# A nanobody against a RelE/ParE family toxin

The starting design is a nanobody (VHH) that sits against a type II toxin-antitoxin system RelE/ParE family toxin from Pseudomonadota. All structures and binding outcomes here are computed, with no affinity measurements to back them.

Target sequence: MDLPKTLQSRYISLTLRMKTDGANLGEPHTQPLGGGLFELRLKGAEGIARVFYCTLVGRRIVMLHSFIKKSQKTPPKERRIAETRMKEVKNEH

Starting nanobody: QVQLVESGGGLAKPGGSLRLSCVATGTIYKIIVMGWYRQAPGKDRELVAEITSGGTTNYADSVKGRFTISRDDAKNAVYLQMSDLKSEDTAVYYCNIFTGRRYRGVIIFENYWGQGTRVTVSS

Folding the sequences together gives this model.
């Protein structure tokens, strides 16, 4: 995952909260998308990014895919990338 | 896998000091955050202090100015220097590490806990 510096810092900060508070922090930070897929929202100087993630057994958090948001709706391609990676990770772990 | 070994707990009098140590062993990926949590009887586990790989620290308000966290990356160790101990510091203290690794284009984060070391502060 490649994110601009400010968005990367916010990403790290929110993932640290997840280790304490659980993977679903809730609005405005996270949203469940169904099927075990979650969306993390990042705001920073570079704009708005979305990070798709899931969990594995043993309280592991997997950051599957990120993109810079250029419109209000998430392009279906970005979600499909995340879902494919989630399937692969869950099959391997 | 990763094993965390805590030491340094015990009895102290009010105003006293203790130094907790935690060493991580096993297959250790990049350690992003190391920290200490505590759980007093009848209460939820709470953050005491944490330190990032870049050296940024975060302390619970109740311990600021009295406790100091540090890490030794060569030894995969984290330490908690506890000074000016108070009865309300009595708890089981747990070491925690948060790691990250890359796998096929994703990042997997893992959270490891020690078994705990008891600290008792009594007059």
């Amino acid at each position: 995952m490649d994110l601009p510096k400010t968005l990367q810092s916010r990403y790290i900060s929110l993932t640290l909260r997840m280790k304490t508070d659980g993977a679903n922090l809730g609005e405005p930070h996270t949203q469940p998308l169904g099927g075990g897929l979650f969306e993390l929202r990042l705001k920073g100087a570079e704009g708005i990014a979305r990070v798709f993630y899931c969990t594995l057994v043993g309280r592991r958090i997997v950051m599957l895919h990120s993109f810079i948001k250029k419109s209000q709706k998430t392009p279906p391609k970005e979600r499909r990338i995340a879902e494919t990676r989630m399937k692969e990770v869950k099959n391997e772990h | 896998q990763v094993q965390l070994v805590e030491s340094g707990g015990g009895l102290a009098k009010p105003g006293g000091s203790l130094r907790l140590s935690c060493v991580a062993t096993g297959t250790i990926y990049k350690i992003i955050v190391m920290g200490w949590y505590r759980q007093a009887p009848g209460k939820d586990r709470e953050l005491v202090a944490e330190i990032t790989s870049g050296g940024t620290t975060n302390y619970a308000d109740s311990v600021k100015g009295r406790f100091t966290i540090s890490r030794d990356d060569a030894k995969n160790a984290v330490y908690l220097q506890m000074s000016d101990l108070k009865s309300e510091d009595t708890a089981v203290y747990y070491c925690n590490i948060f790691t990250g690794r890359r796998y096929r284009g994703v990042i997997i984060f893992e959270n490891y806990w020690g078994q705990g070391t008891r600290v008792t502060v009594s007059s």

Numbering runs sequentially along each chain, without an antibody scheme. The nanobody's CDR3 lies along a target strand, where Ile107 and Phe109 form backbone hydrogen bonds with the target's Met63 and Ile61. Nearby, the nanobody's Tyr103 and Arg104 reach the target's C-terminal helix. Its Val33, Tyr37, Asn96 and Phe98 meet an N-terminal helix around the target's Leu16 and Lys19.

Each trial makes a mutation in the template, meaning the best design so far, and is compared with it.

## 1. Y103W

What does a larger aromatic ring do at CDR3 position 103? Computed binding goes up sharply, and Y103W enters the template.

Tyrosine lies against the target's Val89, Glu92 and His93 and hydrogen-bonds to Glu92. Tryptophan gives up that bond but covers the same residues plus Glu88. The nanobody's Ile108 also reaches target His93, while its Arg104 loses a salt bridge to target Glu92. Broad coverage of this helix seems worth more than those polar links.

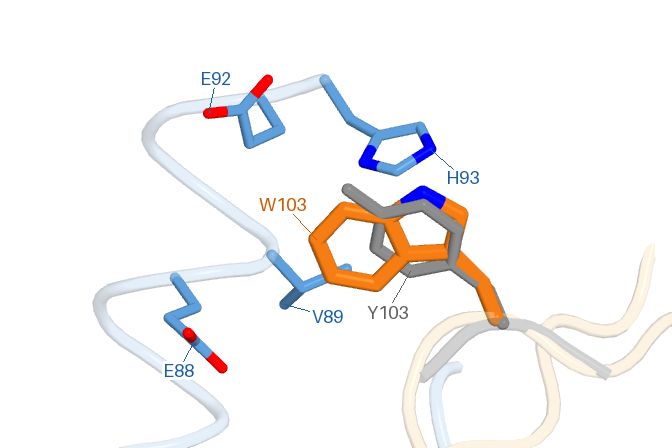
Y103W beside target Glu88, Val89, Glu92 and His93, with the old side chain gray, the new one orange and target residues blue. Here and below, any dashes link polar atoms that lie close in one sampled model; the text follows the consensus of the predictions, so the two can differ.

## 2. I108L

Can leucine stand in for its isomer at CDR3 position 108? The mutant is predicted to bind much more weakly.

Ile108 rests on the target's Arg60, Val62 and His93. With leucine, no reliable pose emerges, so there are no new contacts to compare. Isoleucine branches next to the backbone, which suits extended strands, and that shape may matter here.

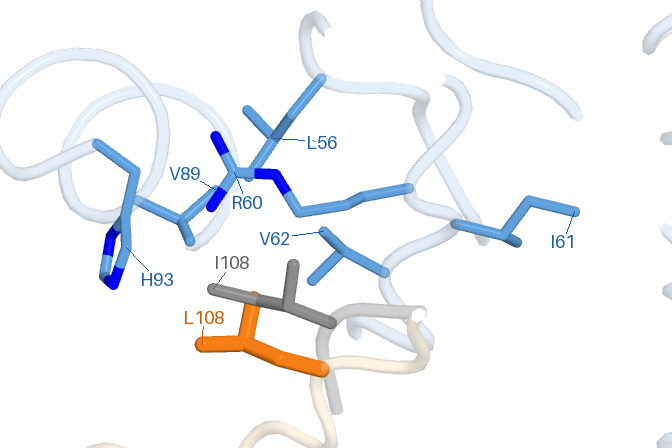
I108L with target Leu56, Arg60, Ile61, Val62, Val89 and His93.

## 3. G105S

What if Gly105 in CDR3 gains a small side chain? Computed binding stays about level, and the template is kept.

Glycine only grazes the target's Leu64 and Arg85. Serine settles against Arg85, while a hydrogen bond from nanobody Tyr37 to target Lys19 disappears. There seems to be room for serine, but no net benefit.

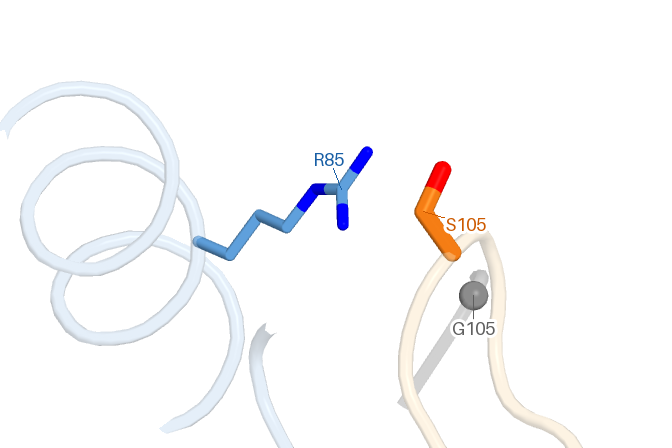
G105S next to target Arg85.

## 4. I108E

How does a negative charge fare at position 108? It underperforms badly in silico.

Glutamate still touches the target's Val62, and it forms a salt bridge with Arg60 and a hydrogen bond with His93. Elsewhere, nanobody Val106 gains target Val89, but Phe98 loses target Leu16 and Arg101 loses its bond to target His93. The new polar links apparently cannot replace isoleucine's nonpolar fit.

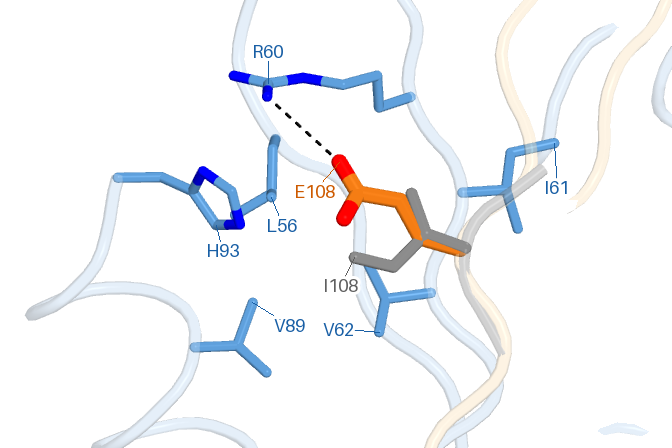
I108E among target Leu56, Arg60, Ile61, Val62, Val89 and His93.

## 5. F109E

What follows when glutamate replaces Phe109 in CDR3? Predicted binding falls steeply.

The phenyl ring packs against the target's Tyr11, Thr15 and Met63, between helix and strand. Glutamate keeps the backbone bond to target Ile61, touches Met63 and hydrogen-bonds to Tyr11, but loses Thr15. The nanobody's Tyr37 also loses its bond to target Lys19. A charge is probably costly in this largely nonpolar site.

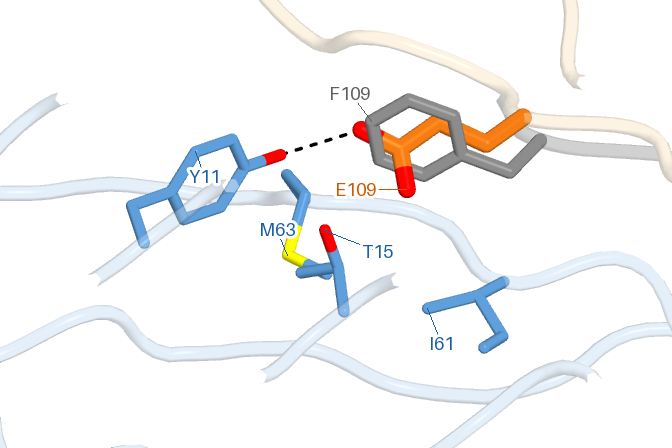
F109E with target Tyr11, Thr15, Ile61 and Met63.

## 6. R104Y

What does tyrosine do in place of CDR3's Arg104? The design is predicted to bind more weakly.

In this template, arginine only brushes the target's Glu88 and Glu92, and tyrosine finds no lasting contact. A positive charge near two glutamates may help even without a salt bridge.

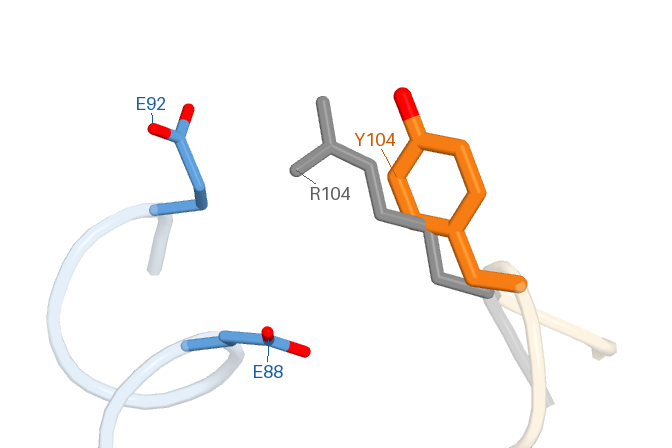
R104Y near target Glu88 and Glu92.

## 7. I107L

How does swapping isoleucine for leucine play out at CDR3 position 107? Computed binding goes down, so isoleucine stays.

Both residues make the same backbone hydrogen bond to target Met63, and the mutant even adds a salt bridge from nanobody Glu50 to target Lys19. These contacts do not explain the decline.

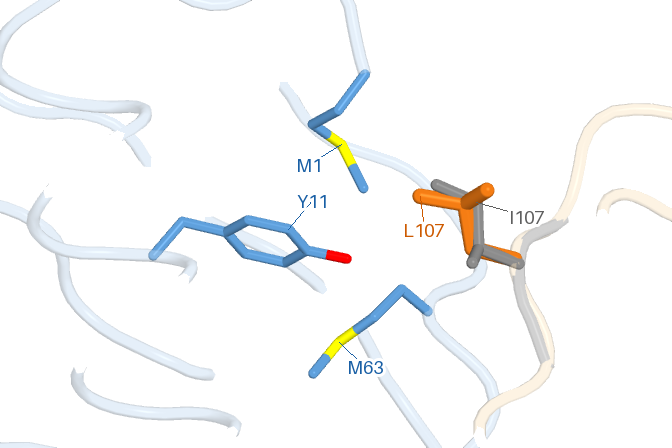
I107L with target Met1, Tyr11 and Met63.

## 8. I32H

What happens when CDR1's Ile32 becomes histidine? The mutant outperforms the template in silico, and I32H is carried forward alongside Y103W.

Neither residue holds a steady contact with the target. However, the neighboring Ile31 now packs against target Tyr11 and Ile12, and nanobody Glu50 pairs with target Lys19, although Phe98 loses target Leu16. The benefit is probably indirect, arising from how CDR1 settles against the helix.

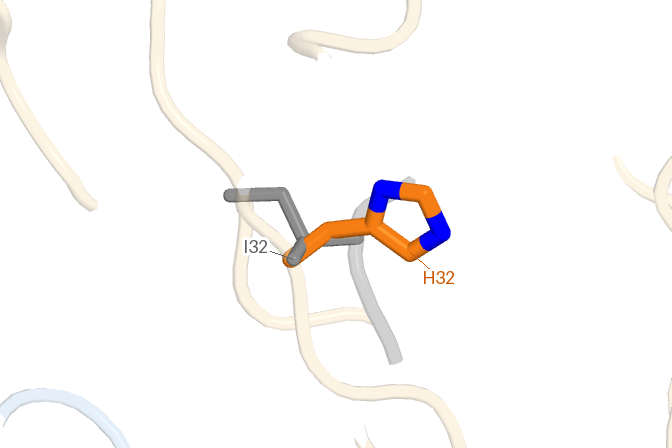
I32H, with no target residue close enough to draw.

## 9. V106T

Can threonine, similar in shape, replace Val106 in CDR3? Binding is predicted to be far weaker.

Both side chains sit against the target's Val62, Leu64 and Arg85, but threonine brings a hydroxyl to a mostly nonpolar patch, a likely penalty. Farther off, nanobody His32 gains target Ile12, while Ile31 loses target Tyr11 and Ile12, and Phe109 loses target Thr15.

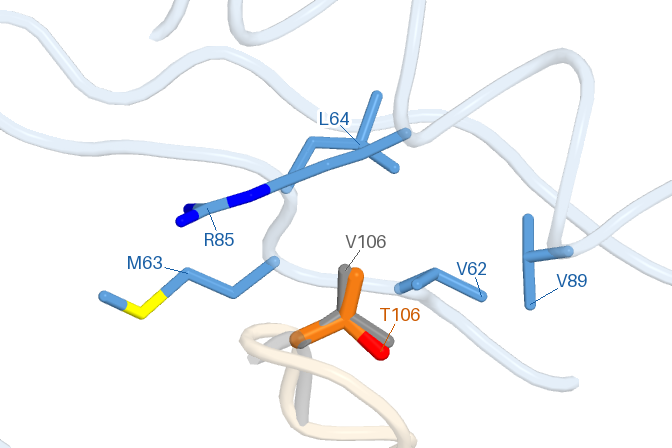
V106T with target Val62, Met63, Leu64, Arg85 and Val89.

## 10. G105P

What does a rigid proline do at position 105? It underperforms the template in silico.

Like serine, proline leans on target Arg85, which glycine hardly reaches. Nanobody Ile108 gains target Leu56, and Phe109 loses target Thr15. Since serine is tolerated, the cost may come from proline's restriction of the backbone.

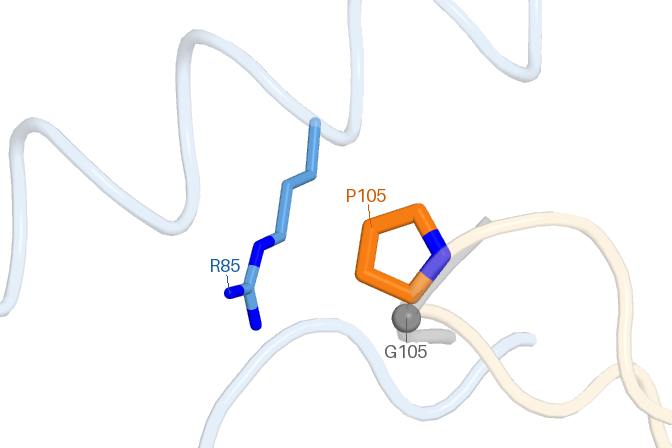
G105P next to target Arg85.

## 11. V106S

And what of the smaller serine at position 106? Computed binding drops, though less than with threonine.

Serine only skims the target's Val62, Met63, Leu64 and Arg85. The nanobody loses its Ile31 packing and Glu50 salt bridge, while its Phe98 and Asn111 gain target Leu16 and Lys19, respectively. Both hydroxyl variants suggest a nonpolar preference, and serine may cost less because it presses less closely on the patch.

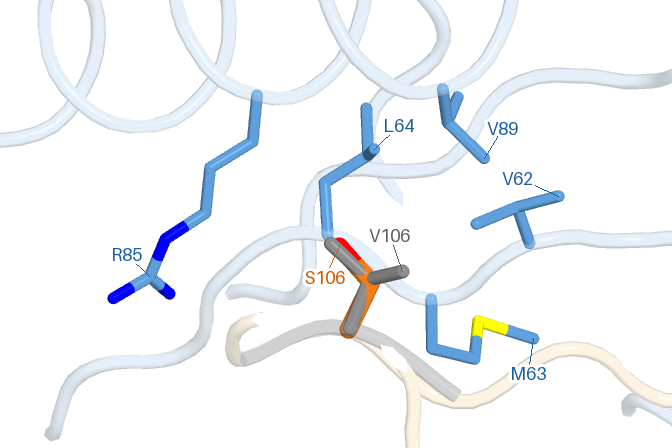
V106S with target Val62, Met63, Leu64, Arg85 and Val89.

## 12. I107L

How does I107L behave now that the template carries His32? Predicted binding is essentially unchanged, and the mutation is not adopted.

The backbone bond to target Met63 persists and no other contact changes. Set beside trial 7, this suggests that a mutation's effect can depend on its background, though leucine helps in neither case.

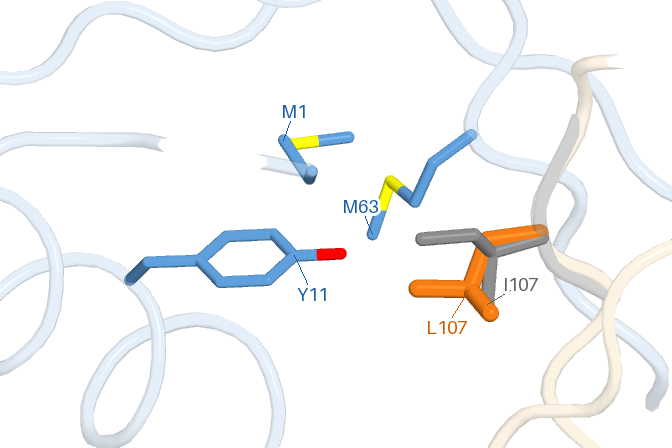
I107L with target Met1, Tyr11 and Met63.

## 13. S53R

What comes of putting arginine at Ser53 in CDR2? Computed binding goes down by a wide margin.

Serine lies just within reach of target Ile12, whereas arginine makes no stable contact. Nanobody Ile31 loses target Tyr11 and Ile12, and Thr52 loses target Leu16. A long, charged side chain may unsettle the packing along this nonpolar helix face.

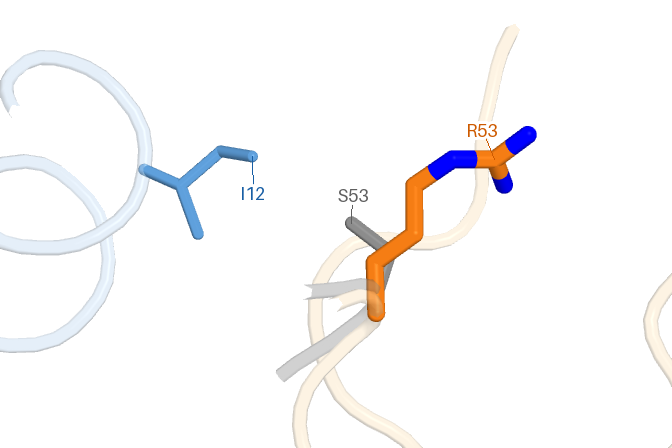
S53R near target Ile12.

## 14. F98P

What if proline takes the place of Phe98 in CDR3? The mutant is predicted to bind far more weakly.

Phenylalanine lies against target Lys19. With proline the pose shifts, and position 98 meets target Ile12 instead. Nanobody Ile31 loses target Tyr11 and Ile12, and Val33 loses target Leu16. The missing aromatic ring, the constrained backbone or both could be responsible.

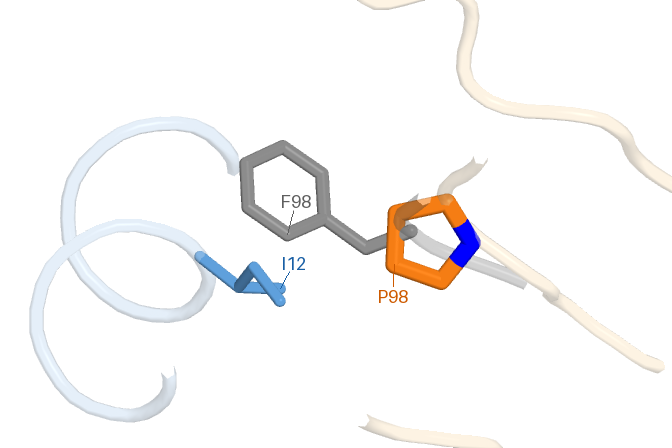
F98P with target Ile12, the old binder laid onto the new pose.

## 15. V33Y

How does the bulkier tyrosine compare with Val33 in CDR1? Predicted binding weakens.

Both contact the target's Leu16 and Lys19. With tyrosine, nanobody His32 reaches target Ile12, but the Ile31 packing and the salt bridge from Glu50 to target Lys19 vanish. The extra bulk may displace its neighbors.

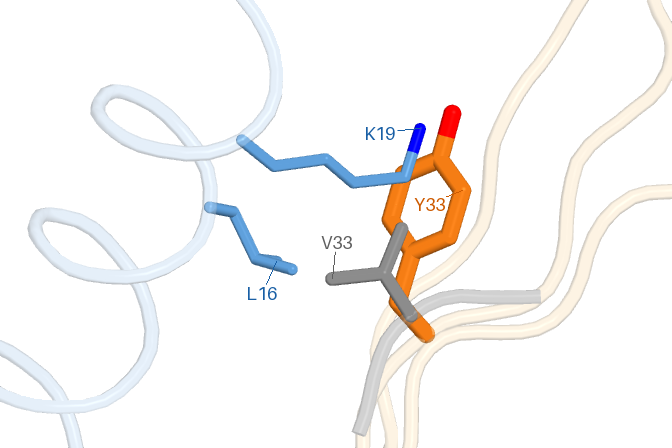
V33Y against target Leu16 and Lys19.

## 16. I108N

What does a neutral, polar asparagine do at position 108? It underperforms heavily in silico.

Isoleucine here contacts the target's Arg60, Val62, Val89 and His93. With asparagine the nanobody adopts a different pose, and the residue merely grazes Arg60. Taken with leucine and glutamate, this suggests the site needs both isoleucine's shape and its nonpolar character.

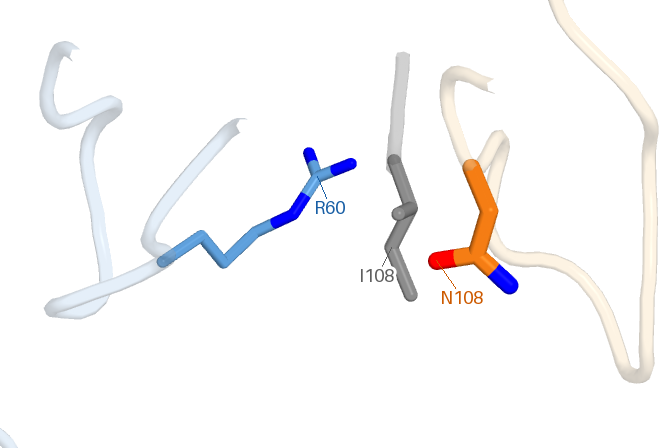
I108N with target Arg60, the old binder laid onto the new pose.

## What this target wants from a binder

The best design overall carries Y103W and I32H. It is predicted to bind much more tightly than the start, and its modelled interface is moderately confident.

Final nanobody: QVQLVESGGGLAKPGGSLRLSCVATGTIYKIHVMGWYRQAPGKDRELVAEITSGGTTNYADSVKGRFTISRDDAKNAVYLQMSDLKSEDTAVYYCNIFTGRRWRGVIIFENYWGQGTRVTVSS

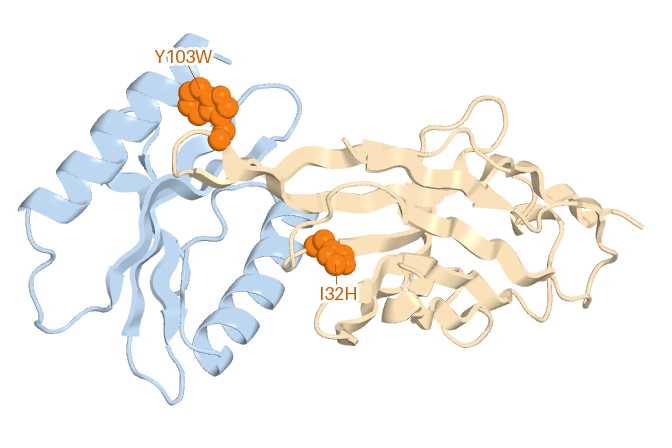
The final complex, with the target pale blue, the binder pale orange and side chains that differ from the start as orange spheres.

The predictions favor a CDR3 that pairs its backbone with the target's Ile61 and Met63 and fills the surrounding sites with nonpolar side chains. That means valine at 106 against target Val62 and Leu64, isoleucine at 108 between the strand and the C-terminal helix, and phenylalanine at 109 against target Tyr11, Thr15 and Met63. They also favor a broad tryptophan at 103 over target Glu88, Val89, Glu92 and His93, with arginine kept at 104.

Along the target's N-terminal helix, they favor Phe98, a compact Val33 and a small Ser53. Histidine at 32 appears to help indirectly, with nanobody Ile31 on target Tyr11 and Ile12 and Glu50 paired with target Lys19.

The predictions argue against polar side chains at 106, 108 and 109, even when these add hydrogen bonds or a salt bridge. They also disfavor leucine at 108, proline at 98 or 105, and bulky replacements at 33 or 53.